Mutations in an antibody Fv directed at a PilZ domain-containing protein

The target was a PilZ domain-containing protein from Methylobacterium.

Target sequence: MSENRSLVRRQTFRHAEIIISAALAFTCSVANLTEAGALLLVRSESAVPDVFDLTIGPSDDRHPCRVIWRLPGEVGVCFETTRAEA

Starting Fv, with each chain numbered sequentially: VH: QVQLQQSGPGLVKPSQTLSLTCGISGDSISNSNYRWNWLRQSPSRGLEWLGRTKVGDGSSNDYAVSMKSRITINPDTSRNQFSLQLNSVTPEDTAVYYCARAPLYEGGVLENVDMVWGRGTLVTVSS VL: QSVLTQPPSASGTPGQRVTISCSGSSSNTRIPGVNWYQQVPGKPPKLLIYYNNQRASGVSDRFSGSKSGTSASLAISGLQSEDEADYYCEAYVYGLGYFVFGGGTKLTVL

Predicted complex (target, then binder):
């Protein structure tokens, strides 16, 4: 019953960047994009920092992310609110 | 070896547009392993990142928040170069401007890759 | 004032080990990773250390980096006169959406 959702997720991969510094960003694929978070496909899940900004092409949206879990080749993140008002 | 050759005027009047060009030799601006940056450095503000262009993936450029309203970076794949335009300049925009190639790593796999800088171009904003 | 704070100067004699610190300006500053740059007078900056502790191509193993929480450190062992330069840390500051450089540390070799 939910197999169509699994196929749609794999077919909707988007390119993204994990931004770390001016001289360093990691590319990744976004597999399970929702309003609350995403599944990131990576080569080295242990190299991904615990928090980072994610930019998802082509819309150039920027998401502050916190890592929820790590598995071989995968990182699950939640999106956090970017309220800069204090 | 990759080299970045900067060109452009060294003197710009206030309220005008600062325009610089960075030519690339030894690599292609379309190389997906890199991003192409503009930075600047002044005695009062130190080293500042201005923005970067992303060629070949359809994404928009990234710009520093403070610059977003005034800055444009344009890649030119046919000439293998990228430009900086900064509108409405003031004397506070006086700085040495740098272009730089920064590495992009697949999925957190770290490899021994260099960041390459141009020689810098002093731009003075003065009437 | 910089989000990343460095001491304005540092000094040592040849053969010594010196360290240069780089700290976030508040406890809520989150830094995914830190780069270090060396700038010899009259030249552009040169990437020295990336992602906290990885040496860029051609950089001597006398240079090392570390990060703990919101603080980072560059260490130079076996100090040489050629190490006299300005040193900058840099990072993407999580939640602020931009790259930030420290104010720089001028290293003098006595």
């Amino acid at each position: 019953m939910s197999e169509n959702r699994s196929l749609v997720r794999r077919q909707t991969f988007r390119h993204a960047e994990i931004i770390i510094s001016a001289a360093l960003a990691f590319t990744c694929s976004v597999a399970n994009l929702t309003e609350a978070g995403a599944l990131l496909l990576v080569r080295s899940e242990s190299a991904v920092p615990d928090v980072f900004d994610l930019t998802i092409g082509p819309s150039d949206d920027r998401h502050p992310c916190r890592v929820i879990w790590r598995l071989p080749g995968e990182v699950g993140v939640c999106f956090e609110t970017t309220r800069a008002e204090a | 070896q990759v080299q970045l050759q900067q060109s452009g005027p060294g003197l710009v009047k206030p309220s005008q547009t600062l325009s610089l060009t960075c030519g690339i030799s030894g690599d292609s601006i379309s190389n997906s392993n890199y991003r192409w940056n503009w930075l600047r450095q002044s005695p009062s503000r130190g080293l500042e990142w201005l923005g970067r262009t992303k060629v070949g993936d359809g994404s928009s450029n990234d710009y520093a928040v403070s610059m977003k309203s005034r800055i444009t970076i344009n890649p030119d794949t046919s000439r293998n170069q990228f430009s900086l335009q900064l509108n409405s300049v003031t004397p506070e925009d006086t700085a040495v401007y740098y272009c730089a190639r920064a590495p992009l790593y697949e999925g957190g796999v770290l490899e021994n890759v260099d960041m390459v800088w141009g020689r810098g171009t002093l731009v003075t904003v003065s009437s | 004032q910089s989000v990343l704070t460095q001491p304005p100067s540092a000094s040592g004699t040849p053969g010594q080990r010196v360290t240069i610190s780089c700290s976030g300006s508040s406890s809520n500053t989150r830094i995914p990773g830190v780069n270090w740059y060396q700038q010899v007078p009259g030249k552009p900056p040169k990437l020295l250390i990336y992602y906290n502790n990885q040496r860029a191509s051609g950089v001597s193993d006398r240079f090392s980096g570390s990060k703990s929480g919101t603080s980072a450190s560059l260490a130079i062992s076996g100090l040489q006169s050629e190490d006299e330069a300005d040193y900058y840390c840099e990072a993407y500051v999580y939640g602020l959406g931009y790259f930030v450089f420290g104010g720089g540390t001028k290293l003098t070799v006595l």

The structures and binding outcomes here are all predictions, with no experimental measurements behind them.

Heavy-chain G107K with light-chain P32I/Y92L had an unfavorable predicted effect on complex formation, so the starting Fv remained the baseline. Light-chain Tyr92 had rested on target Ile19 and hydrogen-bonded to target Asp53 and Arg62; leucine did neither. Light-chain Ile32 touched target Val51 instead of Ile20, Pro49 and Phe52, while heavy-chain Lys107 leaned on target Val42 and Arg43 but lost the backbone hydrogen bond to Ser44. The pose also shifted, and no single mutation could be blamed.

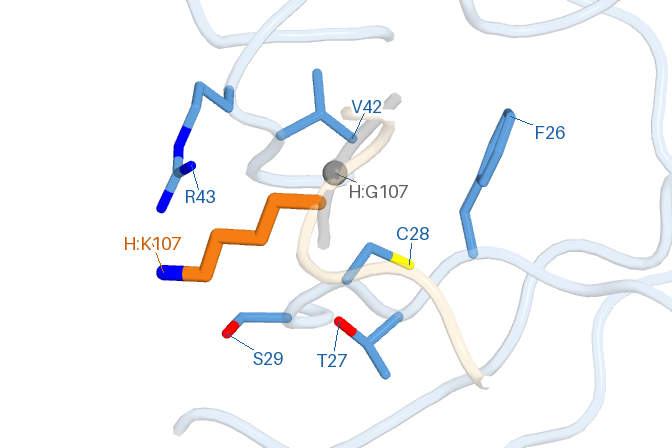
Heavy-chain G107K near target Thr27, Val42 and Arg43, with the old residue gray, the new one orange and the target blue. These views use one predicted model apiece and draw its polar contacts as dashes; only those that persist from model to model count as bonds in the text.

As a variant of the baseline, heavy-chain S59G was predicted to bind about equally well and was not kept. This CDR-H2 serine had only grazed target Gly57 and Pro58, and glycine still brushed the proline, so there seemed little to lose.

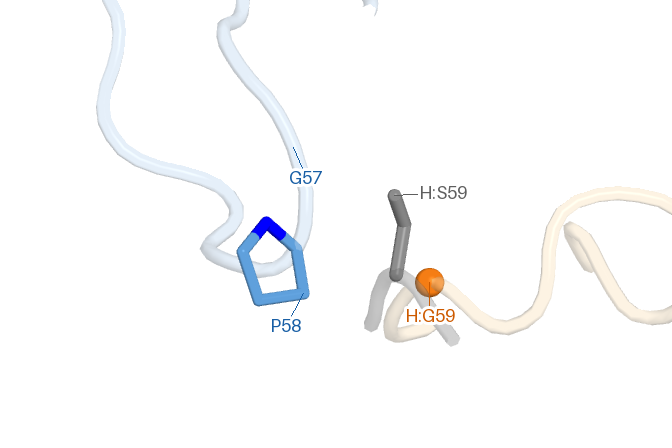
Heavy-chain S59G beside target Gly57 and Pro58.

The next mutant combined heavy-chain A102L with light-chain G95F/F99L, and its computed hold on the target was far looser. Heavy-chain Ala102 had sat against target Ala23, light-chain Gly95 near target Asp53, and light-chain Phe99 across target Ile19, Ser21 and Ala22. Enlarging the small residues may have crowded the interface, but the mutant could not be placed reliably on the target, leaving the cause open. It was dropped.

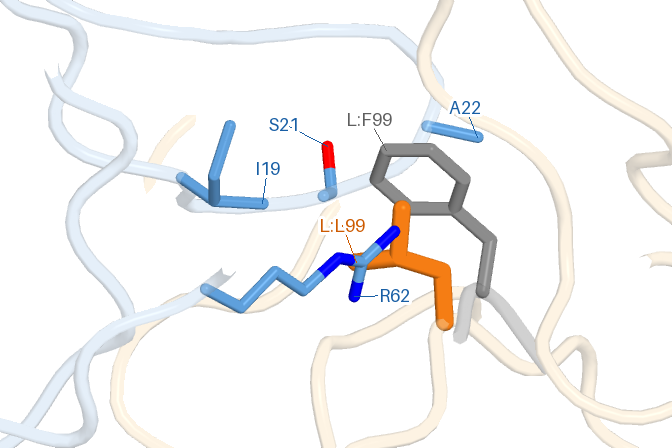
Light-chain F99L with target Ile19, Ser21, Ala22 and Arg62.

Heavy-chain L104M with light-chain E90R/F99Y yielded an Fv predicted to grip far less firmly than the baseline, and it too was dropped. Heavy-chain Leu104 had touched target Ala25 and Thr27. Light-chain Glu90 and Phe99 had both met target Ser21 and Ala22, with the glutamate hydrogen-bonded to the alanine backbone. Reversing a charge there was plausibly disruptive, although no dependable bound structure emerged to show it.

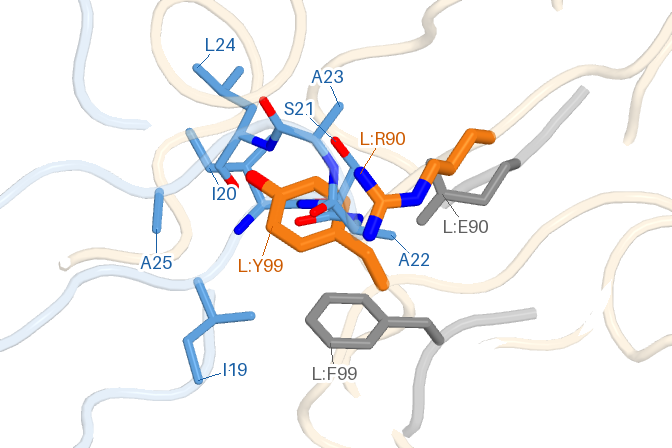
Light-chain E90R/F99Y, superimposed on the baseline pose, beside target Ile19 through Ala25.

With heavy-chain Y105H/V109I and light-chain F99V, the Fv was expected to bind much as before, and the baseline stood. Heavy-chain His105 preserved the tyrosine's contacts with target Leu24 and Phe26 and its backbone pairing with target Ala25 and Thr27. Heavy-chain Ile109 lay against target Arg43 as valine had. Light-chain Val99 reached only target Ala22, suggesting that the aromatic ring was dispensable in this combination.

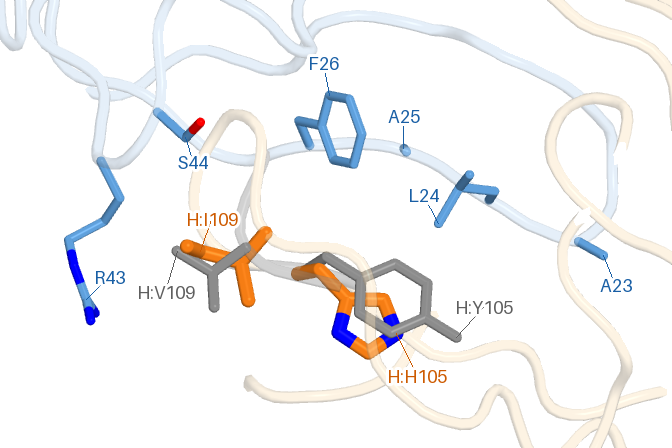
Heavy-chain Y105H/V109I with target Leu24, Phe26 and Arg43.

When heavy-chain G108L was introduced, predicted binding held steady, and the mutation was not retained. Leucine settled against target Phe26 and Ala47, which glycine had scarcely reached. Next door, however, heavy-chain Gly107 lost its backbone hydrogen bonds to target Thr27, Arg43 and Ser44. The added hydrophobic contact probably just offset that loss.

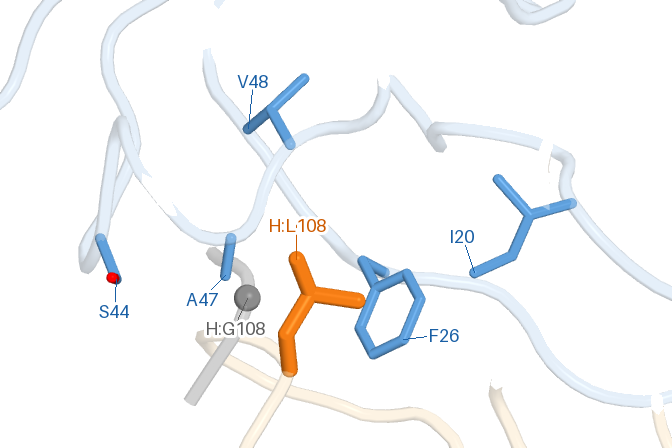
Heavy-chain G108L near target Phe26, Ser44 and Ala47.

Heavy-chain G107P made no real difference to predicted complex formation and was set aside. Proline, which has no amide hydrogen and restricts the backbone, gave up glycine's hydrogen bonds to target Thr27, Arg43 and Ser44 and rested on target Phe26 and Ala47 instead. Again this part of CDR-H3 appeared to exchange polar contacts for nonpolar ones at about equal value.

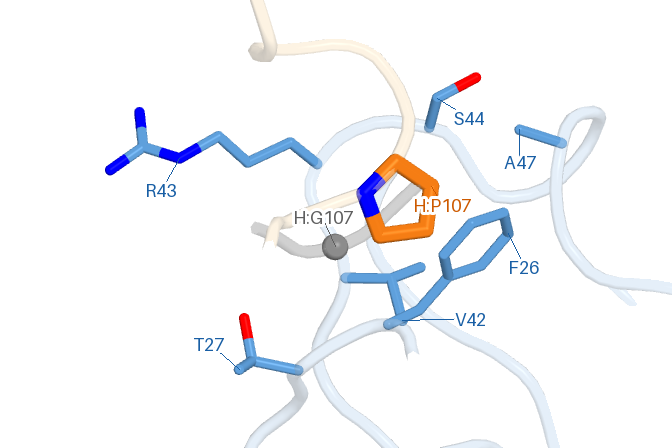
Heavy-chain G107P among target Phe26, Thr27, Arg43, Ser44 and Ala47.

Relative to the baseline, heavy-chain L104R was a stronger predicted binder. Arginine kept leucine's contacts with target Ala25 and Thr27 and extended to form a salt bridge with target Glu17. Light-chain Tyr50 also came against target Leu24. The site seemed to suit a long aliphatic stem ending in a positive charge, and this mutant became the baseline.

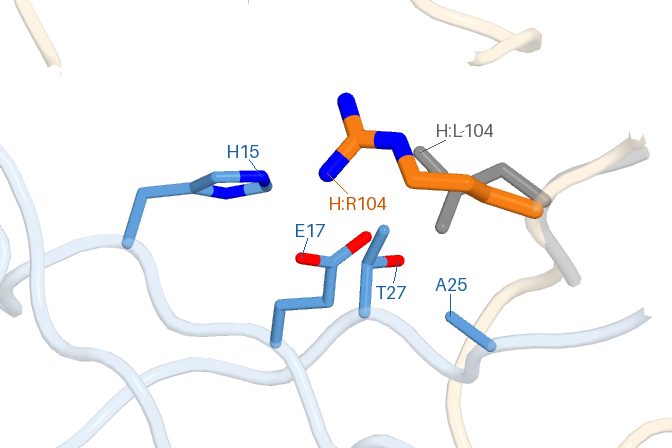
Heavy-chain L104R with target His15, Glu17, Ala25 and Thr27.

The next mutation was light-chain I31S, and the modelled hold on the target tightened. Neither isoleucine nor serine made persistent contact with the target, so direct interactions did not explain the gain. Elsewhere, heavy-chain Pro103 acquired a backbone hydrogen bond to target Ala25, and light-chain Tyr51 exchanged target Phe26 for Pro49, perhaps reflecting a subtle reseating of the loops. The serine was carried forward.

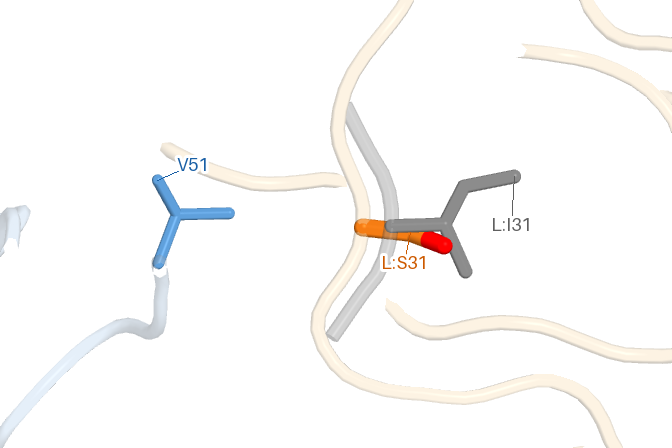
Light-chain I31S and target Val51.

Heavy-chain Y105K produced an Fv computed to grip more firmly, and it joined the baseline. By this stage the tyrosine was touching target Leu24 but no longer Phe26. Lysine lay along both, preserved the backbone pairing with target Ala25 and Thr27, and added a hydrogen bond from its backbone to that threonine. No salt bridge appeared, so its flexible methylene chain may have mattered more than its charge.

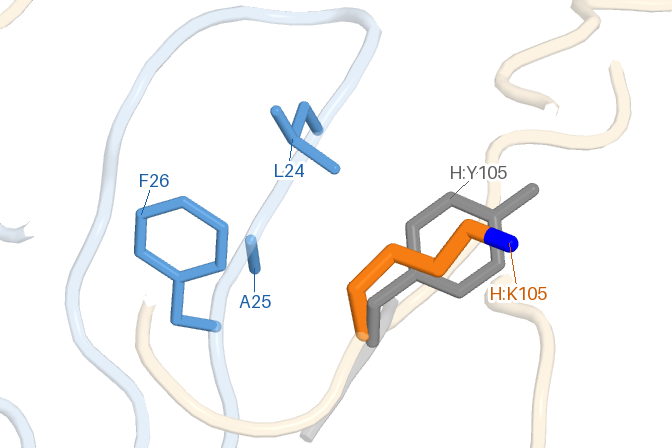
Heavy-chain Y105K beside target Leu24, Ala25 and Phe26.

With heavy-chain S60T, the Fv was expected to bind about as avidly as before. Serine had skimmed target Pro58 and Asp60, whereas threonine hydrogen-bonded to the aspartate. Such a bond may earn little if it merely replaces one to water, and the mutation was not adopted.

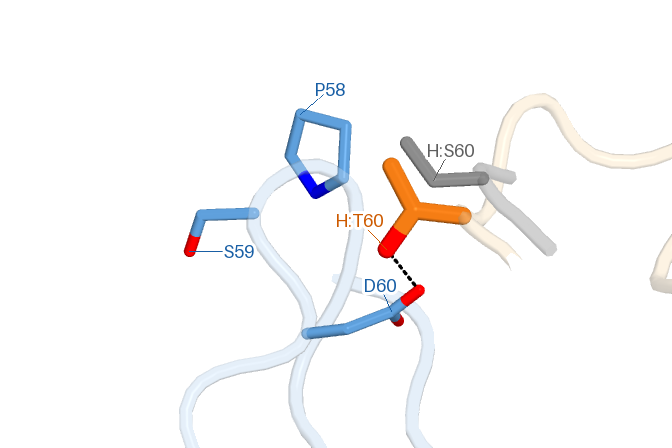
Heavy-chain S60T near target Pro58, Ser59 and Asp60.

Introducing heavy-chain R52T with light-chain R30H/L96F left predicted binding level and the baseline unchanged. Heavy-chain Arg52 had formed a salt bridge with target Glu17, as had light-chain Arg30 with target Glu80, and neither replacement stayed in contact. Heavy-chain Arg35 also lost its bridge to target Glu17. New packing may have compensated, since light-chain Phe96 met target Arg83, and heavy-chain Lys54 and Arg104 closed on target Glu17.

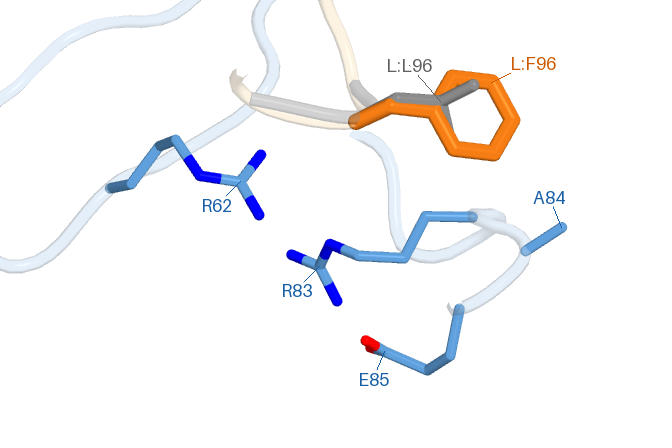
Light-chain L96F with target Arg62, Arg83 and Glu85.

For light-chain Y51V/E90Y/Y92F, the predicted consequence for complex formation was a large loss, and the mutant was discarded. Each original side chain had made a hydrogen bond: light-chain Tyr51 to the backbone of target Ala47, light-chain Glu90 to that of target Ala22, and light-chain Tyr92 to target Asp53. Losing those groups, or forcing a ring into the glutamate's place, could have been responsible, but the model gave no trustworthy complex to inspect.

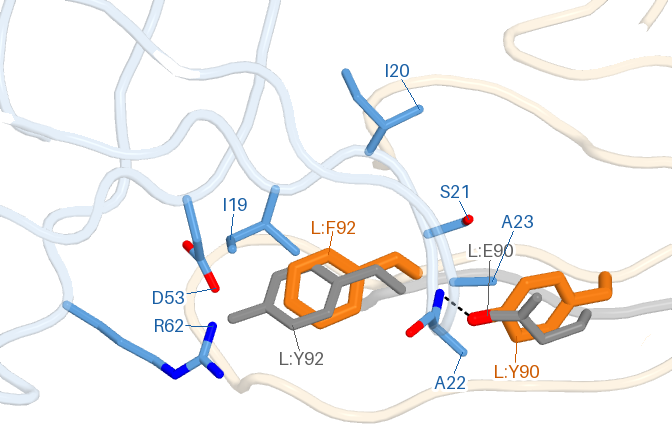
Light-chain E90Y/Y92F with target Ile19, Ala22, Asp53 and Arg62.

The heavy-chain R52S/A102K/P103H mutant was a stronger predicted binder and became the baseline. Where alanine had touched only target Ala23, heavy-chain Lys102 ran along target Ala22 through Ala25 and hydrogen-bonded to the backbone of target Ser21. Heavy-chain His103 kept proline's backbone bond to target Ala25 and added one to Ala23, presumably through its newly available amide hydrogen. Heavy-chain Ser52 gave up the salt bridge to target Glu17. Fuller engagement of the target's loop and strand probably outweighed that loss, though none of these mutations was tested alone.

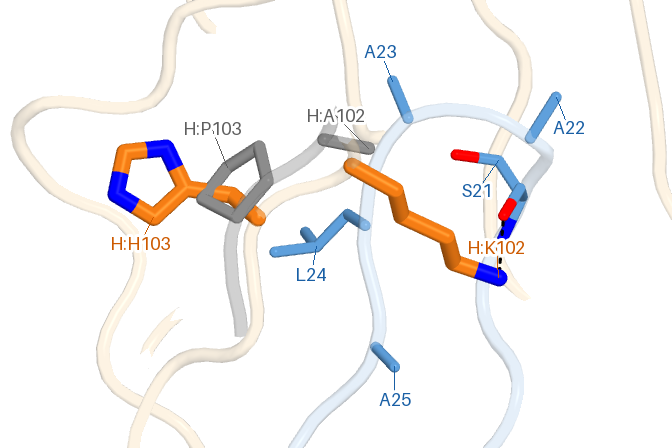
Heavy-chain A102K/P103H alongside target Ser21 through Ala25.

Heavy-chain K105Y restored the original residue, and the computed hold loosened. Tyrosine maintained the backbone pairing with target Ala25 and Thr27 but lost lysine's contacts with target Leu24 and Phe26. This supported the inference that side-chain fit on that hydrophobic pair accounted for the difference, and lysine stayed.

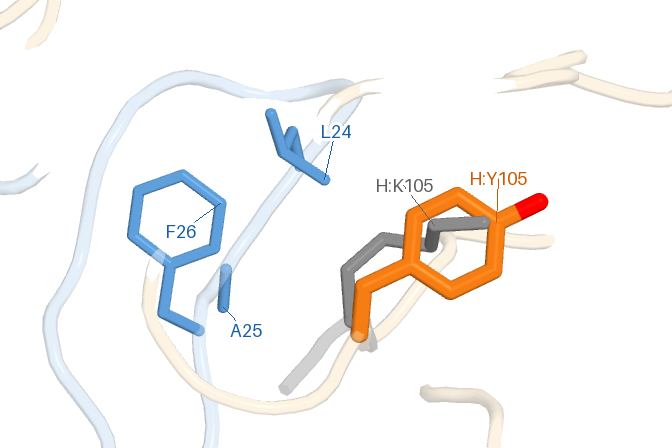
Heavy-chain K105Y beside target Leu24, Ala25 and Phe26.

Light-chain N35T gave an Fv predicted to grip about as firmly as the baseline and was not taken forward. Threonine hydrogen-bonded to target Ser21 just as asparagine had, so either small polar residue appeared to serve.

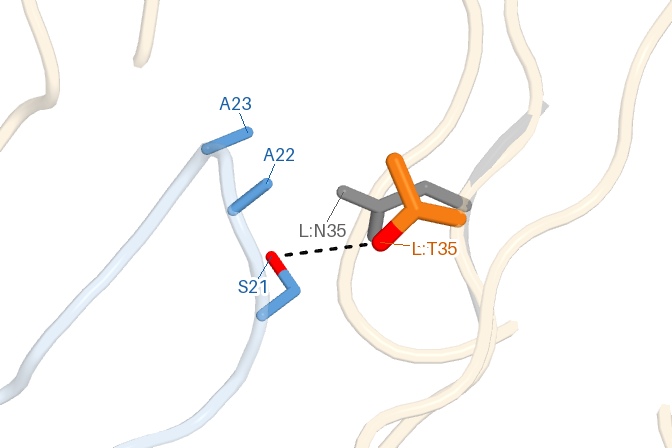
Light-chain N35T near target Ser21, Ala22 and Ala23.

With light-chain Y51L, the Fv was expected to bind much as it had, and tyrosine was retained. Leucine stayed against target Ile20, lost the hydrogen bond to the backbone of target Ala47 and picked up target Phe26. Some heavy-chain CDR-H2 contacts also fell away while packing increased elsewhere, apparently an even exchange.

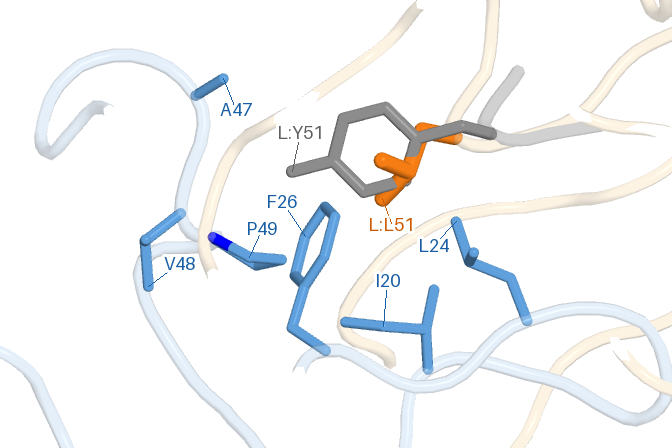
Light-chain Y51L among target Ile20, Phe26 and Ala47.

The best design overall carried heavy-chain R52S/A102K/P103H/L104R/Y105K and light-chain I31S. It had a confidently modelled interface and was predicted to bind far better than the starting Fv.

Final sequence: VH: QVQLQQSGPGLVKPSQTLSLTCGISGDSISNSNYRWNWLRQSPSRGLEWLGSTKVGDGSSNDYAVSMKSRITINPDTSRNQFSLQLNSVTPEDTAVYYCARKHRKEGGVLENVDMVWGRGTLVTVSS VL: QSVLTQPPSASGTPGQRVTISCSGSSSNTRSPGVNWYQQVPGKPPKLLIYYNNQRASGVSDRFSGSKSGTSASLAISGLQSEDEADYYCEAYVYGLGYFVFGGGTKLTVL

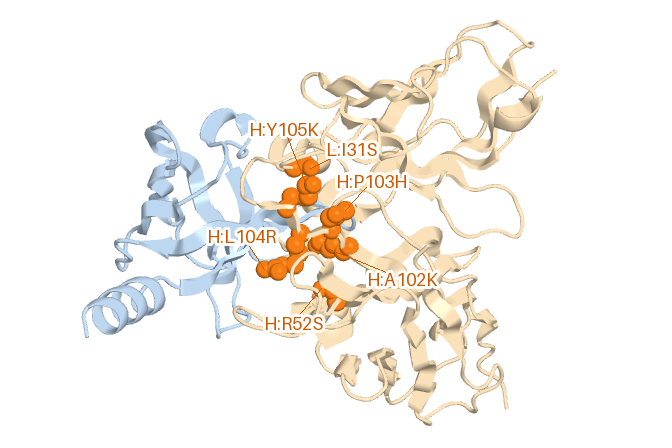
The final complex, with the target pale blue, the Fv pale orange and the side chains that differ from the start as orange spheres.

The predictions favored a binder whose CDR-H3 backbone paired with the target from Ala23 to Thr27, with long, flexible side chains alongside. On the heavy chain, that meant arginine at 104 to reach target Glu17, lysine rather than tyrosine at 105 to cover target Leu24 and Phe26, and Lys102 with His103, introduced together with Ser52, to engage target Ser21 through Ala25. Heavy-chain Glu106 and Gly107 extended the interface to target Arg43 through a salt bridge and backbone hydrogen bonding.

On the light chain, the favored arrangement had serine rather than isoleucine at 31, a small polar residue at 35 for target Ser21, and tyrosine or leucine at 51 against target Ile20. It also kept light-chain Glu90 at the backbone of target Ala22 and light-chain Tyr92 at target Ile19, Asp53 and Arg62. Every mutant that altered either one had weaker predicted binding, although always alongside other mutations, so replacing them looked risky. The predictions offered little reward for small changes at heavy-chain 59 and 60, or for trading the backbone hydrogen bonds of heavy-chain Gly107 for hydrophobic contact.